# Nanobody substitutions against a GCN5-related N-acetyltransferase

The target is a GCN5-related N-acetyltransferase from Dethiosulfovibrio.

Target sequence: MFKNLKDVSEETRLKLLRWRNSPSVASKMLNSKEITLEEHLFWVRRVVQDVTKNILVAFYDDIPVGIISFRGIDIENQHAEWGFYIGEDKYRGRGLGSFMLREIIRIGFCEFKLRRLYTSVLSTNEKAIAMYVRYGFRIEGCWREHLFRDGKPVDIYWMGMLNTEKRADLS

Starting nanobody, numbered sequentially along the chain: EVQLQASGGGLVQAGGSLRLSCAASRSISKLFSLGWYRQAPGKQRELVASIVLKDYLDYPDSVKGRFAISRDNAENTVYLQMNSLKPEDTAVYYCNTLTPRAEEFWGQGTQVTVSS

In silico complex, binder last:
């Protein structure tokens, strides 16, 4: 079950901060810098008021397990950027990522009525790239050496999918 | 605490089928995930089938269409139906559960050997 960020408890909002600052989540983000509580609370207030963004928290019963984000939602041009992460390490490797990506695709194409979804991914995140390709995303561009991490430059891949390209089992 | 007992492994010819069972010591109806994993000699353990968030089934491409996970909540048992078996499916197969509070439990493995 998904709940909008504006509708979740304060405890859940604080848990999102701990997830975001965890090494396994932060290391895969374009911005790996630690987020302070004050920065996080300010971000929550801004994002719940921003019509171009939609942040959804995934729950199993009453326990939050991950987050889906849409940003740059453009109703006129019918596209949005997406992202997700799984909150705890123990929830990974069990099929939750596949479920969340299927829900991103369904929400973006069926609920938001978009024609195009896109995302960015670190070139070093081979598992994510393989998953996105499997679900119909294609590499559309590369920001060469956009980041510098652990003494090495890192490329950013941009991947996109059109509604007409979605797998039949994703509706 | 959940105790898991996997069974049903054995030797089978390529193209054949096996059905694995995993009996749980208590209810499986409220678990976050139920899964089958395998580990071949010298390789890392990998997921081969899961039921996550109650009813979502997930399979890697290597087994999709050939393997099917199911469960019987009344019997507290998880199954893996393996069809069209290939020599590369040879491995020790483990069942696993995760509670909503991230408590993980593993069963003892059952050997599956697929001869060419």
């Amino acid at each position: 079950m998904f709940k909008n960020l504006k509708d979740v408890s304060e405890e859940t909002r604080l848990k999102l901060l701990r997830w975001r600052n965890s090494p396994s989540v932060a290391s895969k983000m374009l911005n790996s810098k630690e987020i302070t509580l004050e920065e996080h609370l300010f971000w929550v207030r801004r994002v719940v008021q921003d019509v171009t963004k939609n942040i959804l928290v995934a729950f199993y019963d009453d326990i939050p397990v991950g987050i889906i984000s849409f940003r740059g939602i453009d109703i006129e041009n019918q596209h949005a950027e997406w992202g997700f992460y799984i909150g705890e390490d123990k929830y990974r490797g069990r099929g939750l990522g596949s479920f969340m990506l299927r829900e991103i695709i369904r929400i973006g194409f069926c609920e938001f009525k978009l024609r195009r979804l896109y995302t960015s991914v670190l070139s070093t995140n081979e598992k994510a790239i393989a998953m996105y390709v499997r679900y119909g995303f294609r590499i559309e561009g590369c920001w060469r050496e956009h980041l510098f991490r652990d003494g090495k430059p890192v490329d950013i891949y941009w991947m996109g999918m059109l509604n007409t390209e979605k797998r039949a089992d994703l509706s | 605490e959940v105790q898991l007992q996997a069974s049903g492994g054995g030797l089978v010819q390529a193209g054949g089928s096996l059905r694995l069972s995993c009996a749980a010591s208590r209810s499986i109806s409220k678990l976050f995930s139920l899964g089958w994993y395998r580990q071949a000699p010298g390789k890392q353990r990998e997921l081969v089938a899961s039921i996550v968030l109650k009813d979502y089934l997930d399979y890697p491409d290597s087994v999709k269409g050939r393997f099917a996970i199911s469960r019987d909540n009344a019997e507290n048992t998880v199954y893996l139906q393996m069809n069209s078996l290939k020599p590369e499916d040879t491995a020790v197969y483990y069942c696993n559960t995760l509670t909503p509070r991230a408590e993980e439990f593993w069963g003892q493995g059952t050997q599956v050997t697929v001869s060419s």

Every structure and binding effect described here comes from computed models of the complex, not from measurement.

## Round 1: Y56I

Q: The binder's Y56, in CDR2, rests against target helix residues S98, F99 and R102. What does Y56I do?

A: Predicted binding is weaker, and the variant cannot be placed reliably. Isoleucine probably covers this surface less well than a flat ring. The starting design remains the baseline.

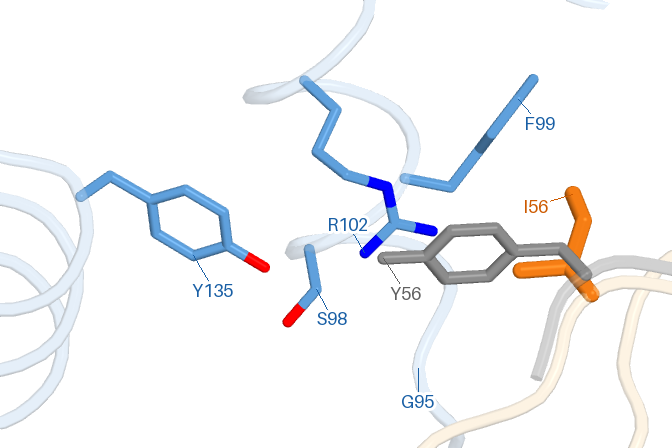
Y56I near target S98, F99 and R102, with the old side chain gray, the new one orange and target residues blue. Only one of the repeated predictions is pictured each time, with dashes for its possible hydrogen bonds; some don't hold up in repeat predictions, and the text doesn't count them.

## Round 2: S33Y

Q: In CDR1, S33 touches and hydrogen-bonds to the target's R94. How does S33Y fare?

A: It comes out far behind in the prediction, with no dependable pose. There may be too little room for a ring beside the arginine.

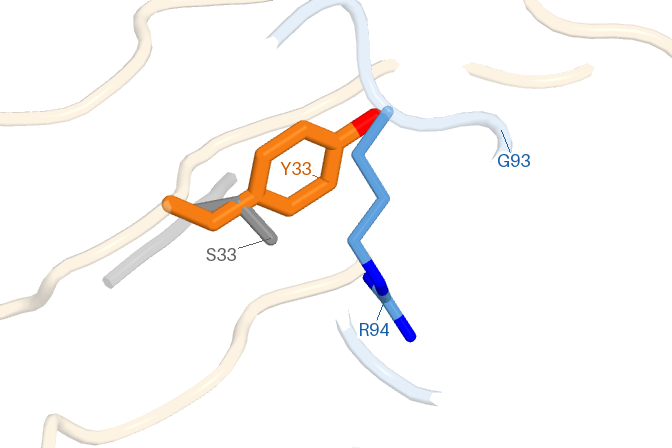
S33Y beside target G93 and R94.

## Round 3: A102Y+E104W

Q: In CDR3, A102 contacts target K90 and hydrogen-bonds to it through the backbone, while E104 forms a salt bridge with target R94. What follows from A102Y+E104W?

A: Computed binding goes down sharply, and the pose is uncertain. Added bulk or lost charge could be responsible, but the substitutions cannot be judged separately.

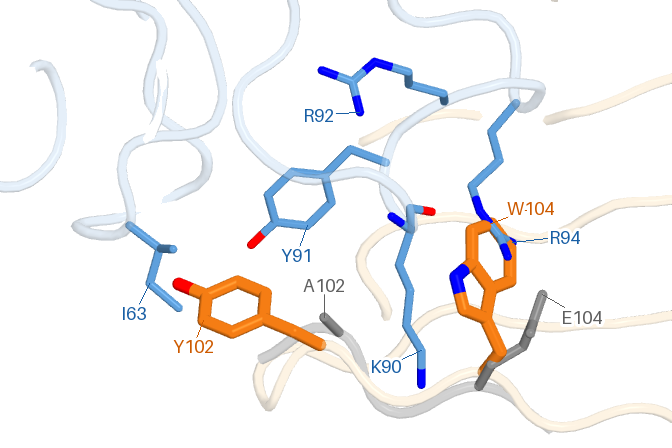
A102Y+E104W laid onto the earlier design's pose, near target K90, Y91 and R94.

## Round 4: N96Q

Q: N96 in CDR3 hydrogen-bonds to target R94. What is the effect of N96Q?

A: It is expected to reduce affinity greatly, and no convincing complex emerges. Glutamine keeps the amide but adds a carbon, suggesting that exact reach matters.

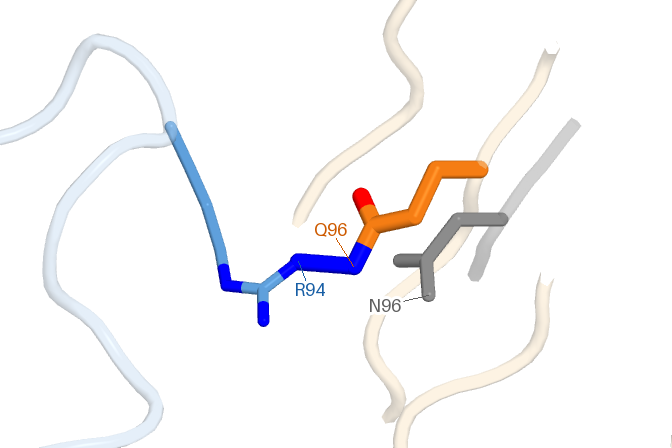
N96Q next to target R94.

## Round 5: F32I

Q: CDR1's F32 nestles among target Y60, V65, Y91 and L96. What happens with F32I?

A: Predicted binding is much weaker, with no trustworthy placement. Though also hydrophobic, isoleucine is probably too small to span this patch.

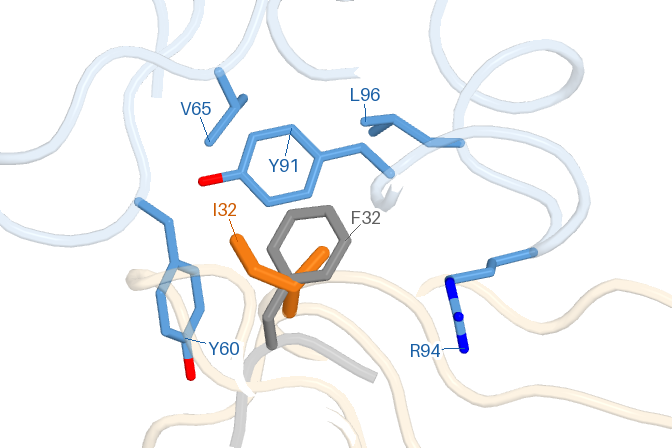
F32I among target Y60, V65, Y91 and L96.

## Round 6: L31F+E104D

Q: L31 in CDR1 makes a backbone hydrogen bond to target Y60, and E104 pairs with target R94. How does L31F+E104D compare?

A: Computed binding is about the same, so the baseline stays. F31 and D104 preserve those interactions, although the binder loses hydrogen bonds from K30 to target Y60 and from S33 to target R94, and L98 leaves target K90. Retaining the backbone bond and negative charge may be enough, though opposing effects could also cancel.

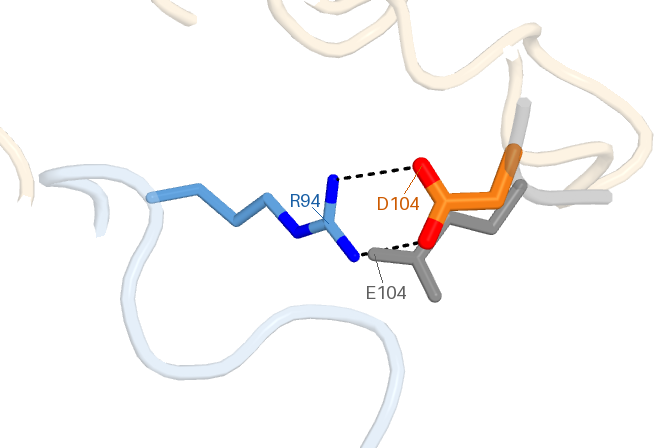
E104D beside target R94.

## Round 7: R101F

Q: R101 in CDR3 only grazes I63, on a target strand. What does R101F bring?

A: It comes out far ahead in the prediction and becomes the baseline. F101 settles against I63, probably because a nonpolar ring suits that side chain better than a charged group does. The binder's P100 also reaches I63 and its Y56 gains a hydrogen bond to target S98, while A102 loses its backbone bond to target K90.

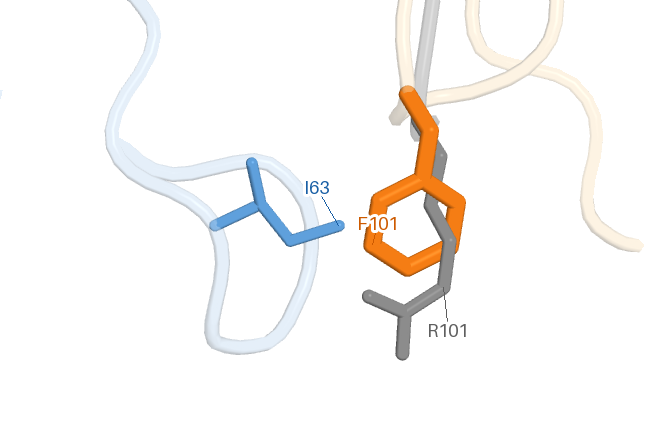
R101F beside target I63.

## Round 8: D58N

Q: CDR2's D58 lies against target G95 and hydrogen-bonds to target S98. What does D58N change?

A: Computed binding goes down. N58 keeps both interactions and the binder's V52 gains contact with target R94, but framework D61 loses its salt bridge to target R134. Removing a negative charge may be costly on this arginine-rich surface.

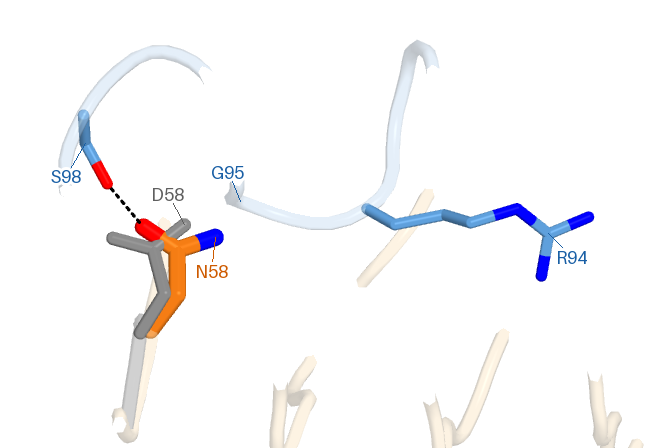
D58N near target R94, G95 and S98.

## Round 9: S33G

Q: The binder's S33 sits against target R94, with a hydrogen bond to it in the starting design. What comes of S33G?

A: Predicted binding is far weaker. G33 has no consistent target contact, and the binder's V52 shifts from target L96 to R94. Alongside S33Y, this suggests that the site needs a small side chain to fill it.

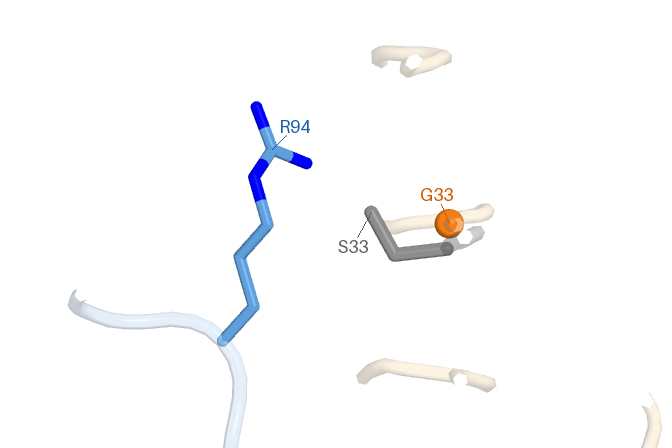
S33G next to target R94.

## Round 10: P100V

Q: In CDR3, P100 contacts target Y60 and I63 and makes a backbone hydrogen bond to target Y91. How does P100V perform?

A: It is expected to enhance affinity and joins R101F in the baseline. V100 keeps the same partners, while the binder's F32 loses touch with target L96. The contacts do not explain the gain; valine may let the loop settle more comfortably than rigid proline does.

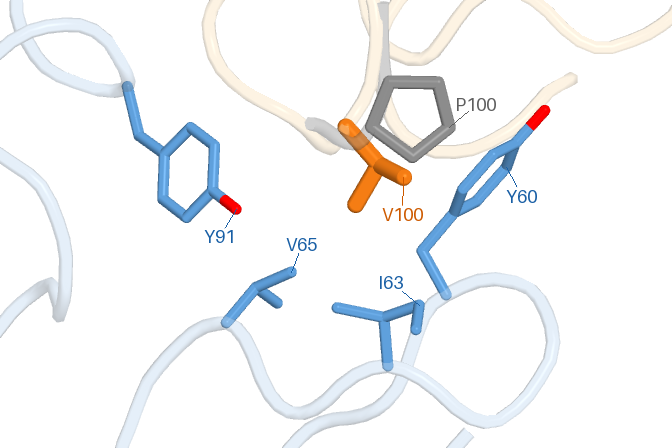
P100V among target Y60, I63, V65 and Y91.

## Round 11: E104P

Q: The binder's E104 now forms salt bridges with target K90 and R94. Where does E104P land?

A: Far behind in the prediction, without a reliable pose. Proline removes the charge and may distort the backbone. Only the variant with aspartate here holds level, which points to a preference for an acid.

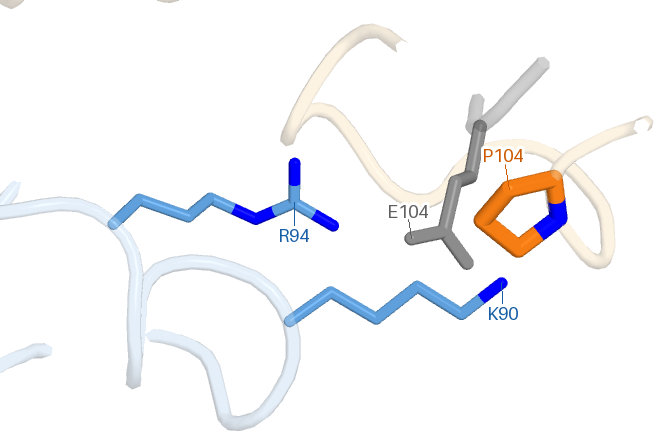
E104P laid onto the earlier design's pose, near target K90 and R94.

## Round 12: L31I

Q: The binder's L31 bonds to target Y60 through its backbone. What does L31I do?

A: Computed binding goes down steeply. I31 keeps that bond, but the binder's F32 leaves target V65, and its K64 approaches the like-charged target R102. The K30 bond and L98 contact lost in round 6 disappear again, though that variant holds level. Isoleucine branches nearer the backbone than leucine or phenylalanine, which may disturb CDR1.

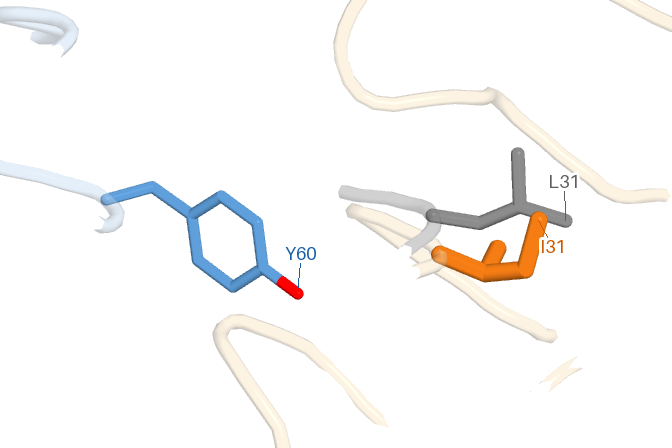
L31I beside target Y60.

## Round 13: S33E

Q: In the current baseline, S33 simply rests against target R94. How does S33E turn out?

A: Affinity is expected to fall greatly, and the model finds no secure placement. Glutamate complements arginine in charge but is probably too long for the space, consistent with a serine-sized site.

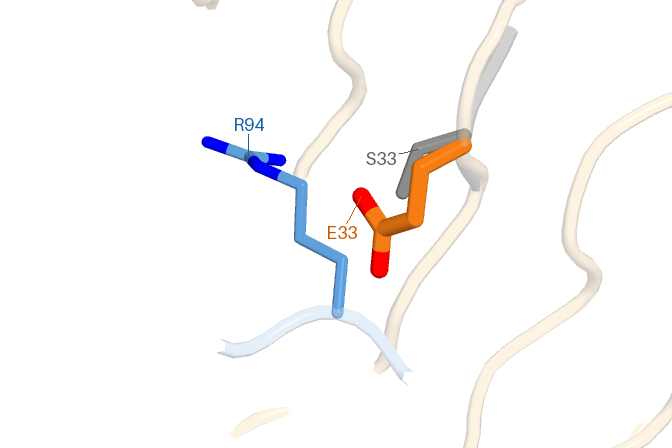
S33E laid onto the earlier design's pose, beside target R94.

## Round 14: Y56D

Q: The binder's Y56 lies on target S98, F99 and R102, and now hydrogen-bonds to S98 and R102. What follows from Y56D?

A: Predicted binding is much weaker, and the pose is doubtful. Any attraction between aspartate and R102 apparently fails to make up for the missing ring.

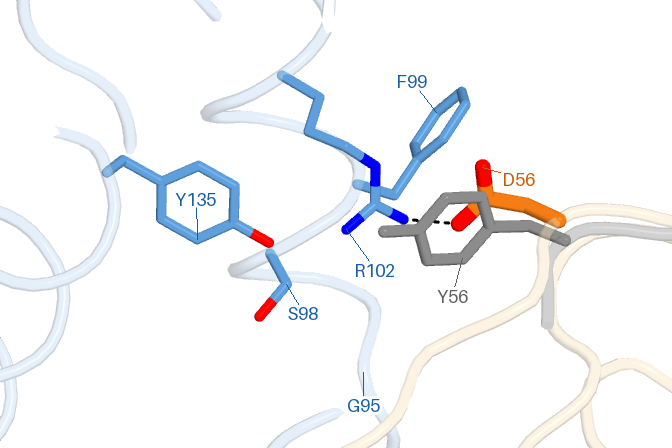
Y56D near target S98, F99 and R102.

## Round 15: Y56F+A102T

Q: The binder's Y56 covers that same helix patch, hydrogen bonds included, while its A102 touches target K90. What is the result of Y56F+A102T?

A: Computed binding goes up, and both substitutions enter the baseline. F56 keeps the packing without the hydrogen bonds, and T102 contacts target E88, K90 and Y91. The ring seems to matter more than its hydroxyl, and threonine may add useful coverage, but neither can be credited alone.

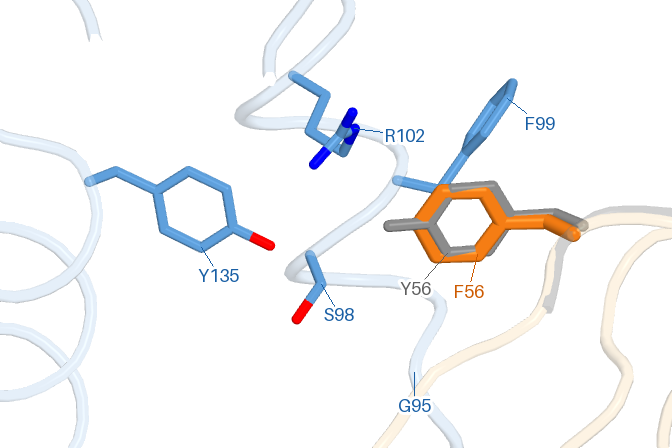
Y56F near target S98, F99 and R102.

## Round 16: V100Y

Q: The binder's V100 touches target Y60 and I63, with a backbone hydrogen bond to target Y91. How does V100Y fare?

A: It comes out far behind in the prediction. Y100 keeps these interactions, but the binder's K30 and F32 lose their hold on target Y60, and its D61 loses the salt bridge to target R134. The large ring probably crowds CDR1 aside where proline and valine fit.

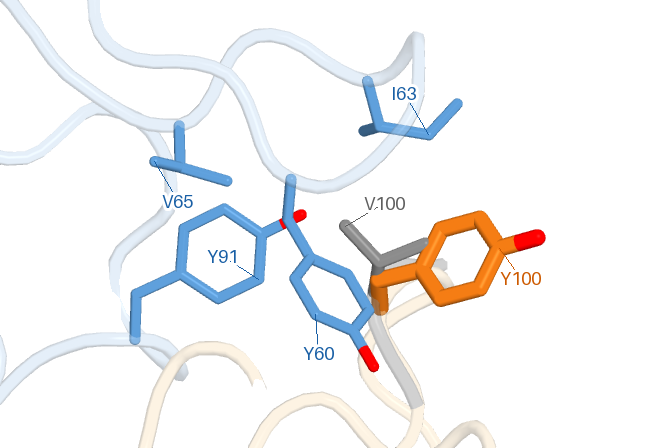
V100Y among target Y60, I63, V65 and Y91.

## The resulting design

The best design carries Y56F+P100V+R101F+A102T. Its modelled interface is confident, and its predicted binding is far stronger than the starting nanobody's.

Final sequence: EVQLQASGGGLVQAGGSLRLSCAASRSISKLFSLGWYRQAPGKQRELVASIVLKDFLDYPDSVKGRFAISRDNAENTVYLQMNSLKPEDTAVYYCNTLTVFTEEFWGQGTQVTVSS

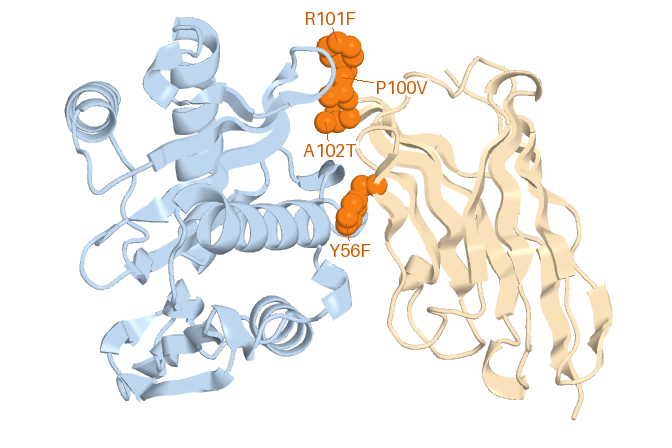
The whole final complex, with the target pale blue, the binder pale orange and the side chains that differ from the start as orange spheres.

## What this target wants from a binder

The predictions favor well-fitted nonpolar side chains on the target surface around Y60, I63, V65 and Y91: phenylalanine at binder positions 32 and 101, and compact valine at 100. They also favor an aromatic ring at binder position 56, against target S98, F99 and R102. Threonine at binder position 102 appears compatible with target E88, K90 and Y91, though it is tested only alongside Y56F.

Around target R94, the models prefer precisely sized polar partners: serine at binder position 33, asparagine at 96 and an acid at 104. At binder position 58, facing target G95 and S98, they prefer aspartate to asparagine.

The predictions argue against giving up the binder's rings at 32 or 56, removing its negative charge at 58 or 104, enlarging or deleting its side chain at 33, lengthening the amide at 96, and placing isoleucine at 31 or tyrosine at 100.